# Side-chain replacements in a nanobody against a bacterial MmcQ/YjbR family DNA-binding protein

The target, an MmcQ/YjbR family DNA-binding protein: MDLETIRDFALSFKESSEGFPFDSDTLVFKVAGKMFLLVSLEYNPIKMSLKHLPEKGLDYREQYSSVEGAYHMNKTHWSSVVLDGSIDWETLRSWIQDSHDLVVSSLPKYKQKELRGDA

The starting nanobody, numbered sequentially along its chain: EVQLVESGGGLVQPGGSLRLSCAASGFTINSIVMSWVRQAPGKGLEWVSYILVRFGLTNYADSVKGRFTISRDNSKNTLYLQMNSLRAEDTASYYCARGGPESGSPYVWGQGTLVTVSS

Modelled complex:
Amino acid sequence: MDLETIRDFALSFKESSEGFPFDSDTLVFKVAGKMFLLVSLEYNPIKMSLKHLPEKGLDYREQYSSVEGAYHMNKTHWSSVVLDGSIDWETLRSWIQDSHDLVVSSLPKYKQKELRGDA
Amino acid sequence: EVQLVESGGGLVQPGGSLRLSCAASGFTINSIVMSWVRQAPGKGLEWVSYILVRFGLTNYADSVKGRFTISRDNSKNTLYLQMNSLRAEDTASYYCARGGPESGSPYVWGQGTLVTVSS
Repeated sequence: MDLETIRDFALSFKESSEGFPFDSDTLVFKVAGKMFLLVSLEYNPIKMSLKHLPEKGLDYREQYSSVEGAYHMNKTHWSSVVLDGSIDWETLRSWIQDSHDLVVSSLPKYKQKELRGDA
Repeated sequence: EVQLVESGGGLVQPGGSLRLSCAASGFTINSIVMSWVRQAPGKGLEWVSYILVRFGLTNYADSVKGRFTISRDNSKNTLYLQMNSLRAEDTASYYCARGGPESGSPYVWGQGTLVTVSS
């Protein structure tokens, strides 16, 4: 699993973007201006933070020692994942998809329809 | 202290090439994002390119994709911008900067190097 794979997937979502809104070493992906994935580039292995329902966060942290509550975000809805190879890409991809979908669900309904192509 | 020194600008004909250099001192570029930004006469700042230095992952403004290449030499703590197929619209002062698009940290950048593309 490498950063390029994560970045390409995160940018594949409609109206997604990347940027550095906090500092020069935290890569942030947004959908319609809202964050759904953060990557802390200063670590080796790198860490990524993503949004989840509270129950899912508890499950992730219970199942995987590489997952913990996000230190700089609401731990109820955000977890940090050390990308040490212990979690496969298909699992990580599904978590990124879920984080994106959760953020989209908080947008105004007209925007949700636009992003999903339902118009 | 932290310094960025740009060089390599000059007068070049349309279709020509230039290679800009940015020597960094007072910090190591390896673990952060570095950028090139330009300002055409009478215009605002335009983001040109950035590189996630440790990973070699790049991004470009649409106006320069396929013509410009950002790169670095970590052993010399130096950032480069290879500019090919230059156009009159590329005429600007070019600055290298610490940070990327939307950076919330203060940009550290140099005094710039002037590129003039003219017949």

All structures and binding effects described here were computed, and none was measured.

## 1. Variant N59D+R98I

N59D+R98I was predicted to be deleterious, so the starting design remained the incumbent. In CDR2, N59 had hydrogen-bonded to target E18, whereas aspartate put a negative charge beside that glutamate. In CDR3, isoleucine gave up a marginal contact with target S24, and binder V33 also lost its backbone hydrogen bond to that serine. Charge repulsion was a plausible cause, although the replacements were not tested separately.

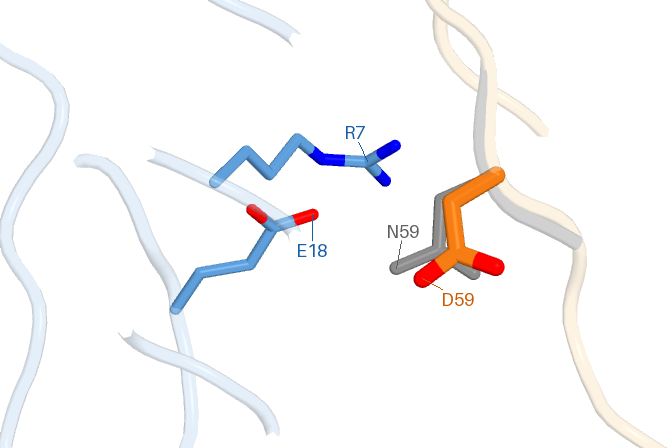
N59D beside target R7 and E18, with the old side chain gray, the new one orange and target residues blue. Dashes in these pictures mark polar contacts in a single prediction; the text follows the consensus of the predictions, so the two can differ.

## 2. Variant F55L+E102F

The prediction for F55L+E102F was strongly deleterious. F55 in CDR2 had rested against a hydrophobic patch formed by target L3, L41 and I46, and E102 in CDR3 had made a salt bridge with target K30. The variant could not be placed reliably on the target. Poorer coverage of the patch by leucine, loss of the charge pair, or both may have been responsible.

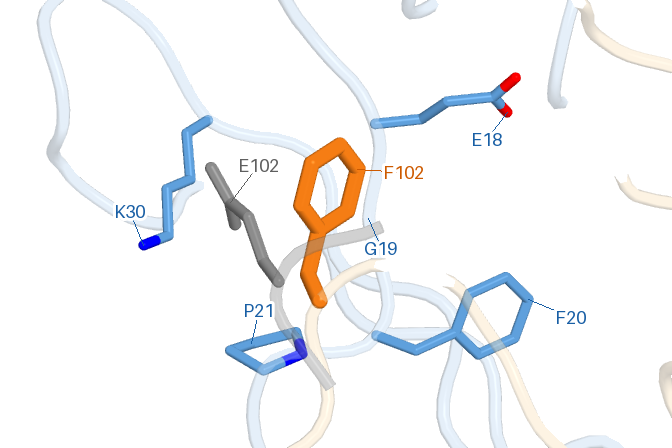
E102F shown with target E18, G19, F20, P21 and K30.

## 3. Variant I32S+L52I

I32S+L52I was predicted to be beneficial and became the incumbent. In CDR1, serine replaced an isoleucine that had only grazed target S24. In CDR2, I52 lay against target F20 and L41, as leucine had. Elsewhere, binder V33 lost its contacts with target S24, and binder Y50 its packing against target E18. A side chain branched nearer the backbone may have fitted position 52 better, but the contacts did not explain the gain.

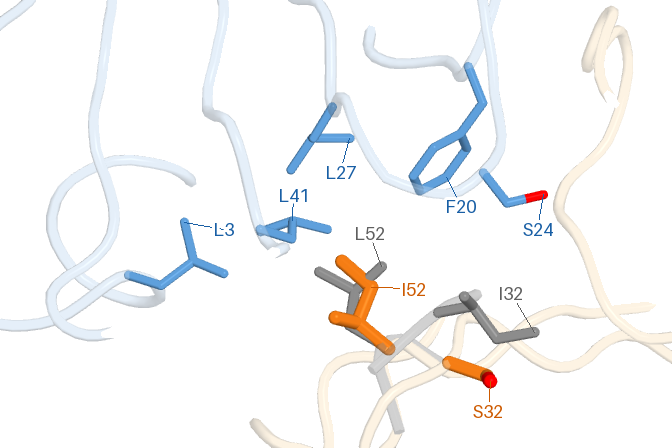
L52I and I32S with target L3, F20, S24, L27 and L41.

## 4. Variant G99Y+S105T

Together, G99Y+S105T were predicted to be deleterious. Within CDR3, tyrosine reached target F20, where glycine had merely brushed target S24. However, T105 did not keep the serine's contact with target D23, and binder S103 lost its backbone hydrogen bond to target F20. The new aromatic contact may not have repaid the disturbance to the loop.

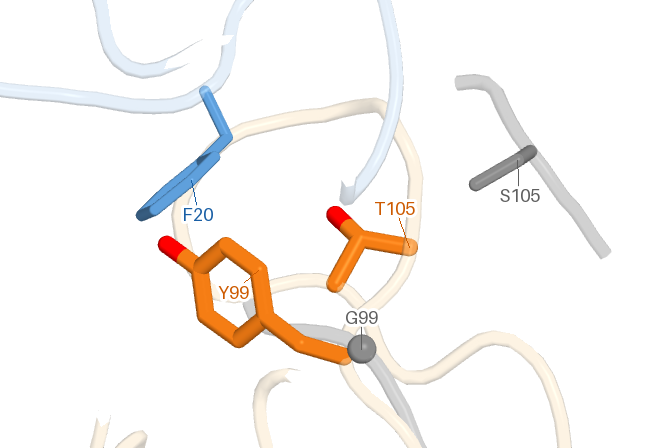
S105T and G99Y with target F20, the old binder superimposed on the new pose.

## 5. Variant Y50M+F55S

A strongly deleterious effect was predicted for Y50M+F55S, which yielded no dependable model of the complex. Y50 had hydrogen-bonded to target E18 and leaned on target F20, while F55 had covered target L3 and I46. Removing both rings probably stripped too much nonpolar surface from CDR2.

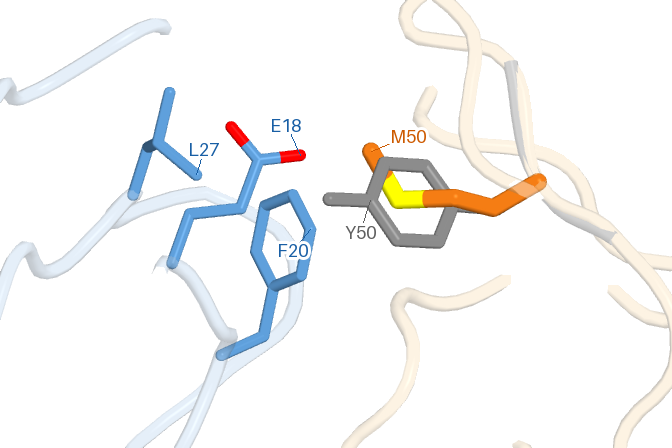
Y50M with target E18, F20 and L27, the variant superimposed on the earlier design's pose.

## 6. Variant R54M+L57I

R54M+L57I was predicted to be severely deleterious. R54 in CDR2 had hydrogen-bonded to target N44 and to the backbone of target L41 and Y43, a network that methionine cannot supply. L57 had sat against the helical target residues L3 and E4. The variant's position was uncertain, so loss of the arginine's network was only a likely explanation, and L57I may have contributed.

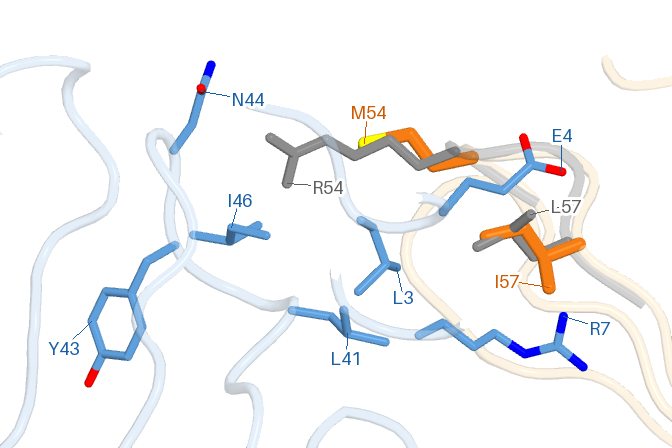
L57I and R54M among target L3, E4, R7, L41, Y43, N44 and I46.

## 7. Variant I52F+R98K

For I52F+R98K, the predicted effect was strongly deleterious. F52 kept the isoleucine's contacts with target F20 and L41 and extended to target L3, R7 and L27. K98 added a hydrogen bond to target S24, where arginine had made no stable contact. These gains did not account for the result, though the larger ring may have crowded a space suited to an aliphatic side chain.

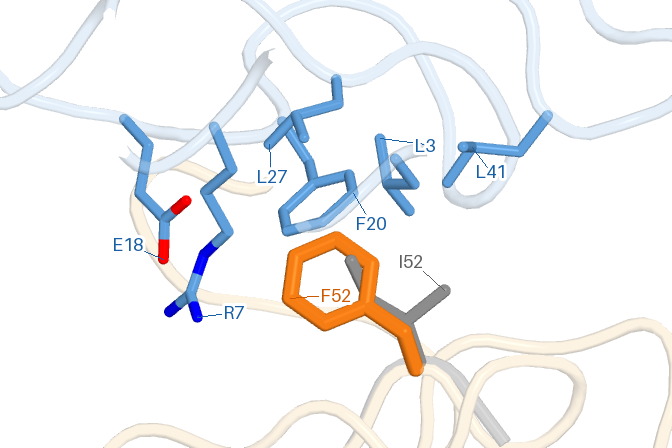
I52F with target L3, R7, E18, F20, L27 and L41.

## 8. Variant G99R+G104R

G99R+G104R was predicted to be deleterious. R99 only skimmed target S24, like the glycine before it, and R104 lost the backbone hydrogen bond to target F22. Binder S103 lost its bond to the backbone of target F20, while binder E102 gained one. The arginines thus seemed to add bulk and charge to CDR3 without finding partners.

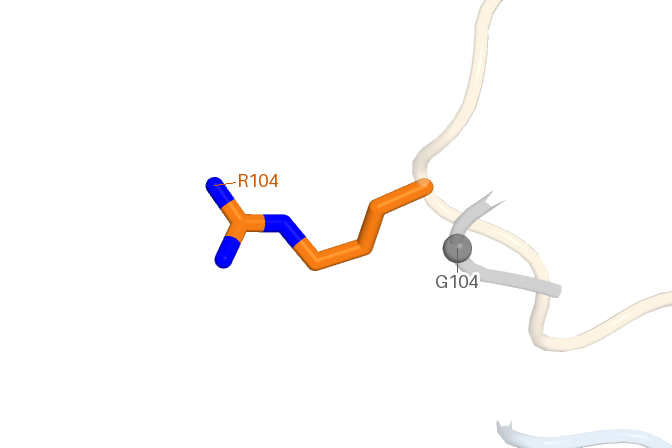
G104R with the old binder superimposed on the new pose and no target residue near enough to draw.

## 9. Variant R54G+G104D

The pair R54G+G104D was predicted to be highly deleterious. Glycine abolished the arginine's hydrogen bonds to target L41, Y43 and N44. D104 exchanged a backbone bond to target F22 for a faint contact with target P21. A restored salt bridge between binder E102 and target K30 did not compensate. As in variant 6, the result suggested an anchoring role for R54 without isolating it.

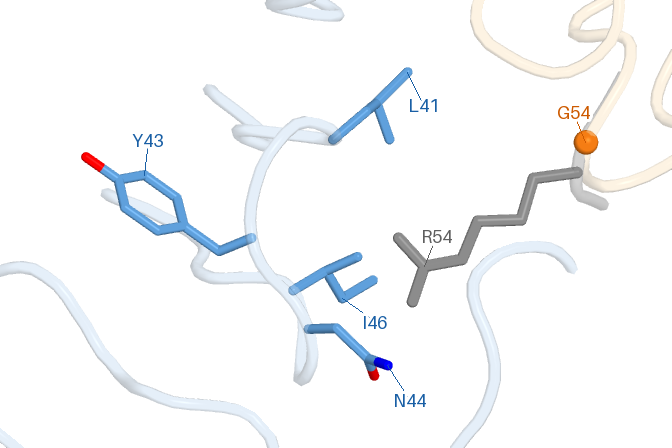
R54G beside target L41, Y43, N44 and I46.

## 10. Variant L57D+T58V+G100T

L57D+T58V+G100T was predicted to be strongly deleterious. D57 stayed against target L3 and E4 and formed a salt bridge with target R7, but its charge lay close to that of E4. V58 retained the hydrogen bond to target R7, which used the binder's backbone, and T100 made firmer contact with target F20 than glycine had. Repulsion and the partial burial of a carboxylate may have outweighed the salt bridge.

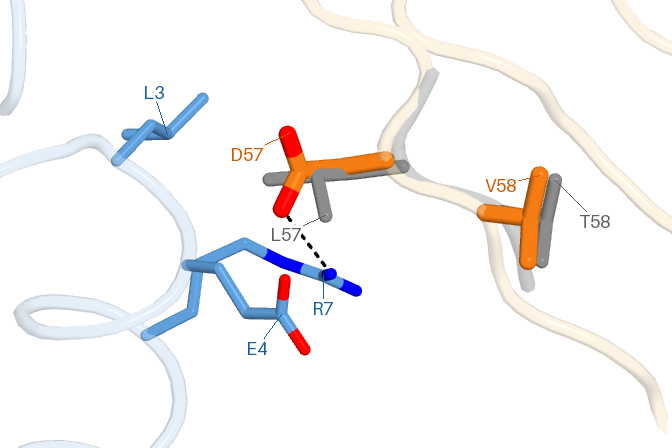
L57D and T58V with target L3, E4 and R7.

## 11. Variant G99S+G104L

The computed effect of G99S+G104L was severely deleterious. S99 made no lasting contact, and L104 settled against target E18 and G19 in place of the backbone bond to target F22. The nanobody shifted, bringing its R54 to target S24 and D25. Binder V33 and Y50 left target F20, and binder I52 left target L41, so the new contacts apparently came at the expense of the central hydrophobic packing.

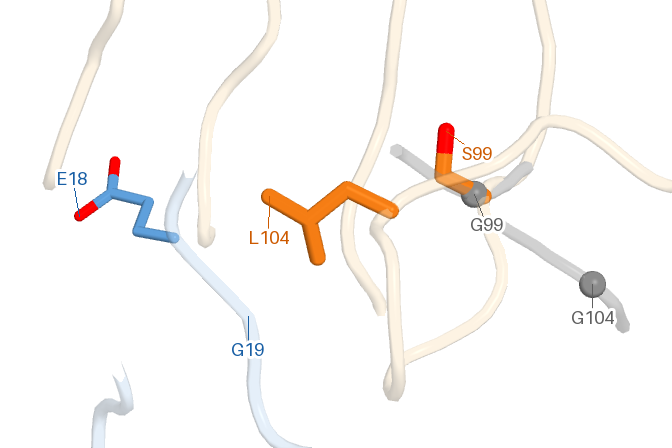
G104L and G99S with target E18 and G19, the old binder superimposed on the new pose.

## 12. Variant V33Y+Y50M+L57F

V33Y+Y50M+L57F was predicted to be highly deleterious, and no trustworthy binding geometry emerged. V33 in CDR1 and Y50 had both touched target F20, and L57 had met target L3 and E4. Methionine lacks the hydroxyl for bonding to target E18, and the larger rings at 33 and 57 may not have fitted. Their separate effects remained unknown.

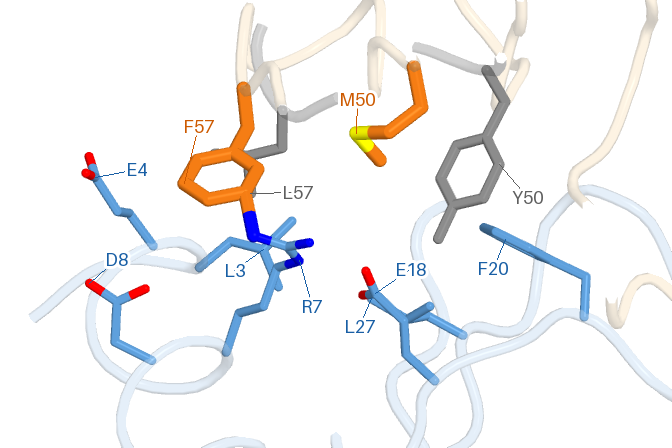
L57F and Y50M with target L3, E4, R7, D8, E18, F20 and L27.

## 13. Variant Y50F+S103R

Y50F+S103R was predicted to be neutral, and the incumbent was kept. F50 lost the hydrogen bond to target E18, but its ring lay against both that residue and target F20. R103 gave up a backbone bond to target F20, while binder E102 gained contact with target P21 and a salt bridge with target K30. Unless those gains masked a loss, the ring at position 50 mattered more than its hydroxyl.

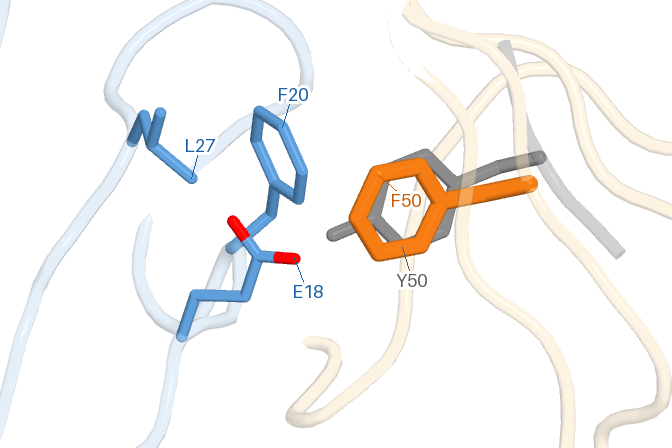
Y50F beside target E18, F20 and L27.

## 14. Variant G100Q+G104K+P106G

A beneficial effect was predicted for G100Q+G104K+P106G, and all three CDR3 replacements were carried forward. Where glycine had made only glancing contacts, Q100 pressed against target F20 and hydrogen-bonded through its backbone to target S24. K104 lost the backbone bond to target F22, and position 106 stayed clear of the target. Binder E102 gained packing against target F20 and P21 and a bond to the F20 backbone. Better enclosure of this phenylalanine may have explained the joint benefit.

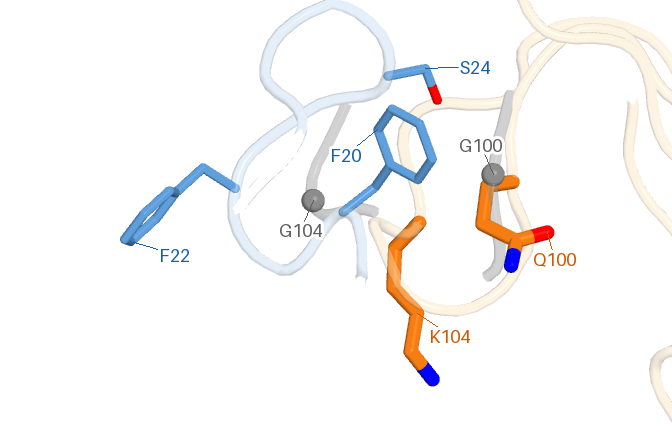
G100Q and G104K with target F20, F22 and S24.

## 15. Variant N59D+G99Y+Q100N

Against the new incumbent, N59D+G99Y+Q100N was predicted to be strongly deleterious. The complex could not be modelled with confidence, leaving the causes conjectural. Aspartate again replaced a hydrogen-bond partner of target E18 with a like charge, and tyrosine added bulk near target S24. Asparagine, being shorter than glutamine, may have reached target F20 less well.

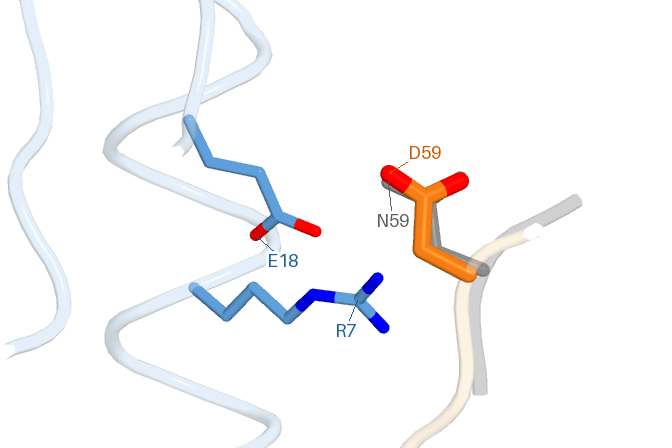
N59D shown with target R7 and E18.

## 16. Variant Y50K+L57Y+E102L

Y50K+L57Y+E102L was predicted to be severely deleterious and gave no well-defined complex. In the incumbent, Y50 had engaged target E18 and F20, L57 had lain along target L3, E4 and R7, and E102 had held target F20 and P21. Lysine could in principle pair with target E18, but it was probably a poor substitute for a ring, and the other replacements may have added to the damage.

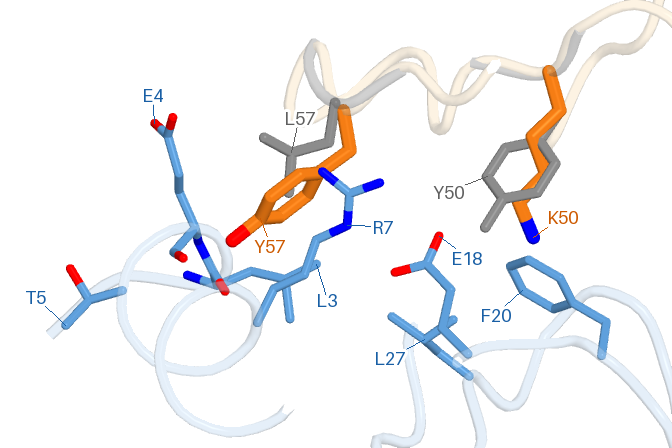
L57Y and Y50K with target L3, E4, T5, R7, E18, F20 and L27, the variant superimposed on the earlier design's pose.

## 17. Variant P101L+Y107F

The prediction for P101L+Y107F was beneficial, making it the incumbent. Neither CDR3 position made a persistent target contact in the previous incumbent or in the variant, although binder V33 regained its packing against target S24. Removing proline's backbone constraint might have let the loop settle differently, but the contacts offered little explanation.

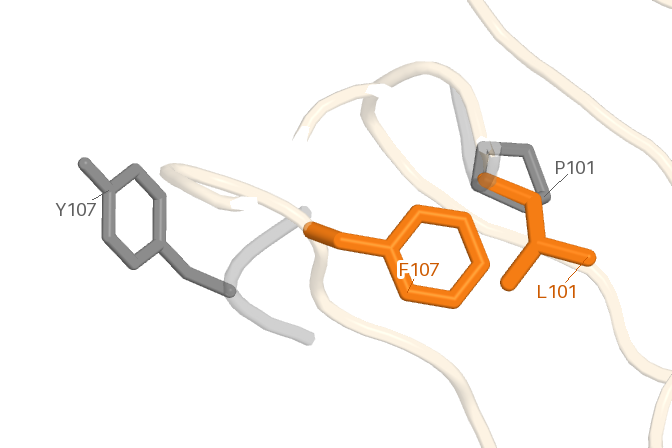
P101L and Y107F, with no target residue close enough to be shown.

## 18. Variant Y50A+R54I

Y50A+R54I was predicted to be highly deleterious, with no reliable placement of the nanobody. Alanine removed the side chain that had met target E18 and F20. Isoleucine had no polar group to replace the arginine's bonds to target L41, Y43 and N44. Either loss could have weakened the modelled association.

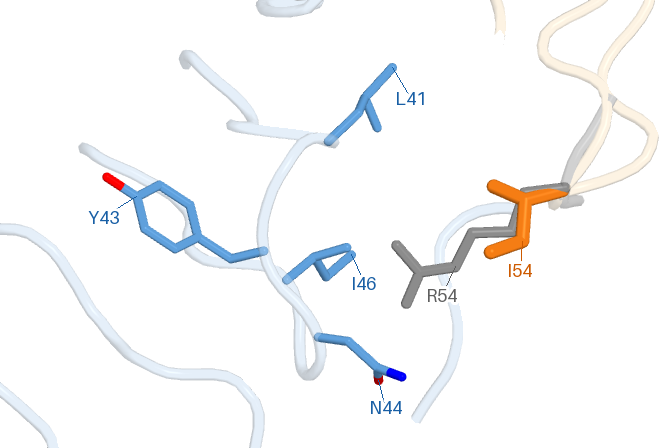
R54I with target L41, Y43, N44 and I46, the variant superimposed on the earlier design's pose.

## 19. Variant Y50R+S105R

A strongly deleterious outcome was predicted for Y50R+S105R. R50 formed a salt bridge with target E18, but it lost the tyrosine's contact with target F20 and approached the like charge of target R7. Binder L57 and T58 both let go of that arginine, and binder I52 left target L41. New backbone bonds, including one from R105 to target F22, did not make up the difference. Matching one target charge had apparently created a conflict with its neighbor.

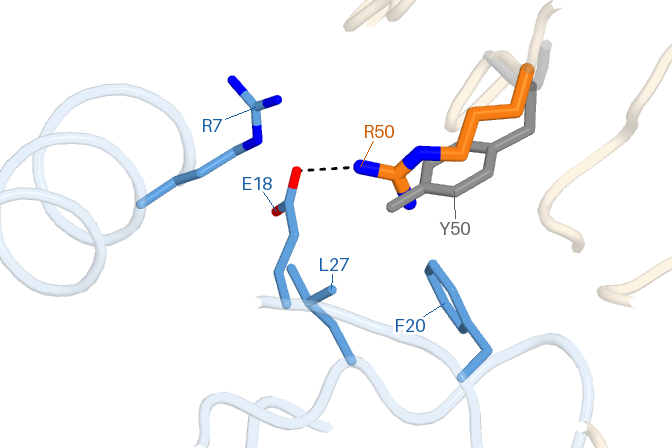
Y50R among target R7, E18, F20 and L27.

## The best design and what the target wants

The best design was variant 17, which carried I32S+L52I+G100Q+P101L+G104K+P106G+Y107F. Relative to the start, this combination was predicted to be strongly beneficial, and its interface was modelled with confidence.

Its sequence: EVQLVESGGGLVQPGGSLRLSCAASGFTINSSVMSWVRQAPGKGLEWVSYIIVRFGLTNYADSVKGRFTISRDNSKNTLYLQMNSLRAEDTASYYCARGQLESKSGFVWGQGTLVTVSS

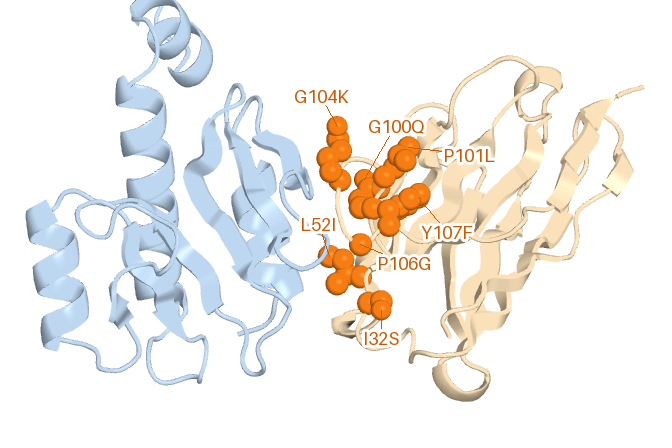
The whole final complex, with the target pale blue, the binder pale orange and side chains that differ from the start as orange spheres.

The predictions favored a binder that surrounded target F20, using V33, an aromatic ring at 50, an aliphatic side chain such as isoleucine at 52, and Q100 and E102 from CDR3. Binder Q100, E102 and S103 also hydrogen-bonded to the target loop running from F20 to S24.

CDR2 carried the rest of the interface. The favored arrangement had arginine at 54 bonding to target L41, Y43 and N44, phenylalanine at 55 covering target L3 and I46, and leucine at 57 along the target helix. The backbone at 58 bonded to target R7, and a neutral amide at 59 to target E18.

Because replacements always came in groups, the preferences at single positions remained inferences. The predictions disfavored variants that lost R54 or the rings at 50 and 55, put rings at 33, 52 or 57, or replaced G99. They also disfavored acids at 57 and 59 and bases at 50, each near a like charge on the target. What they favored was a nearly unchanged CDR2, together with a CDR3 fitted more closely around target F20.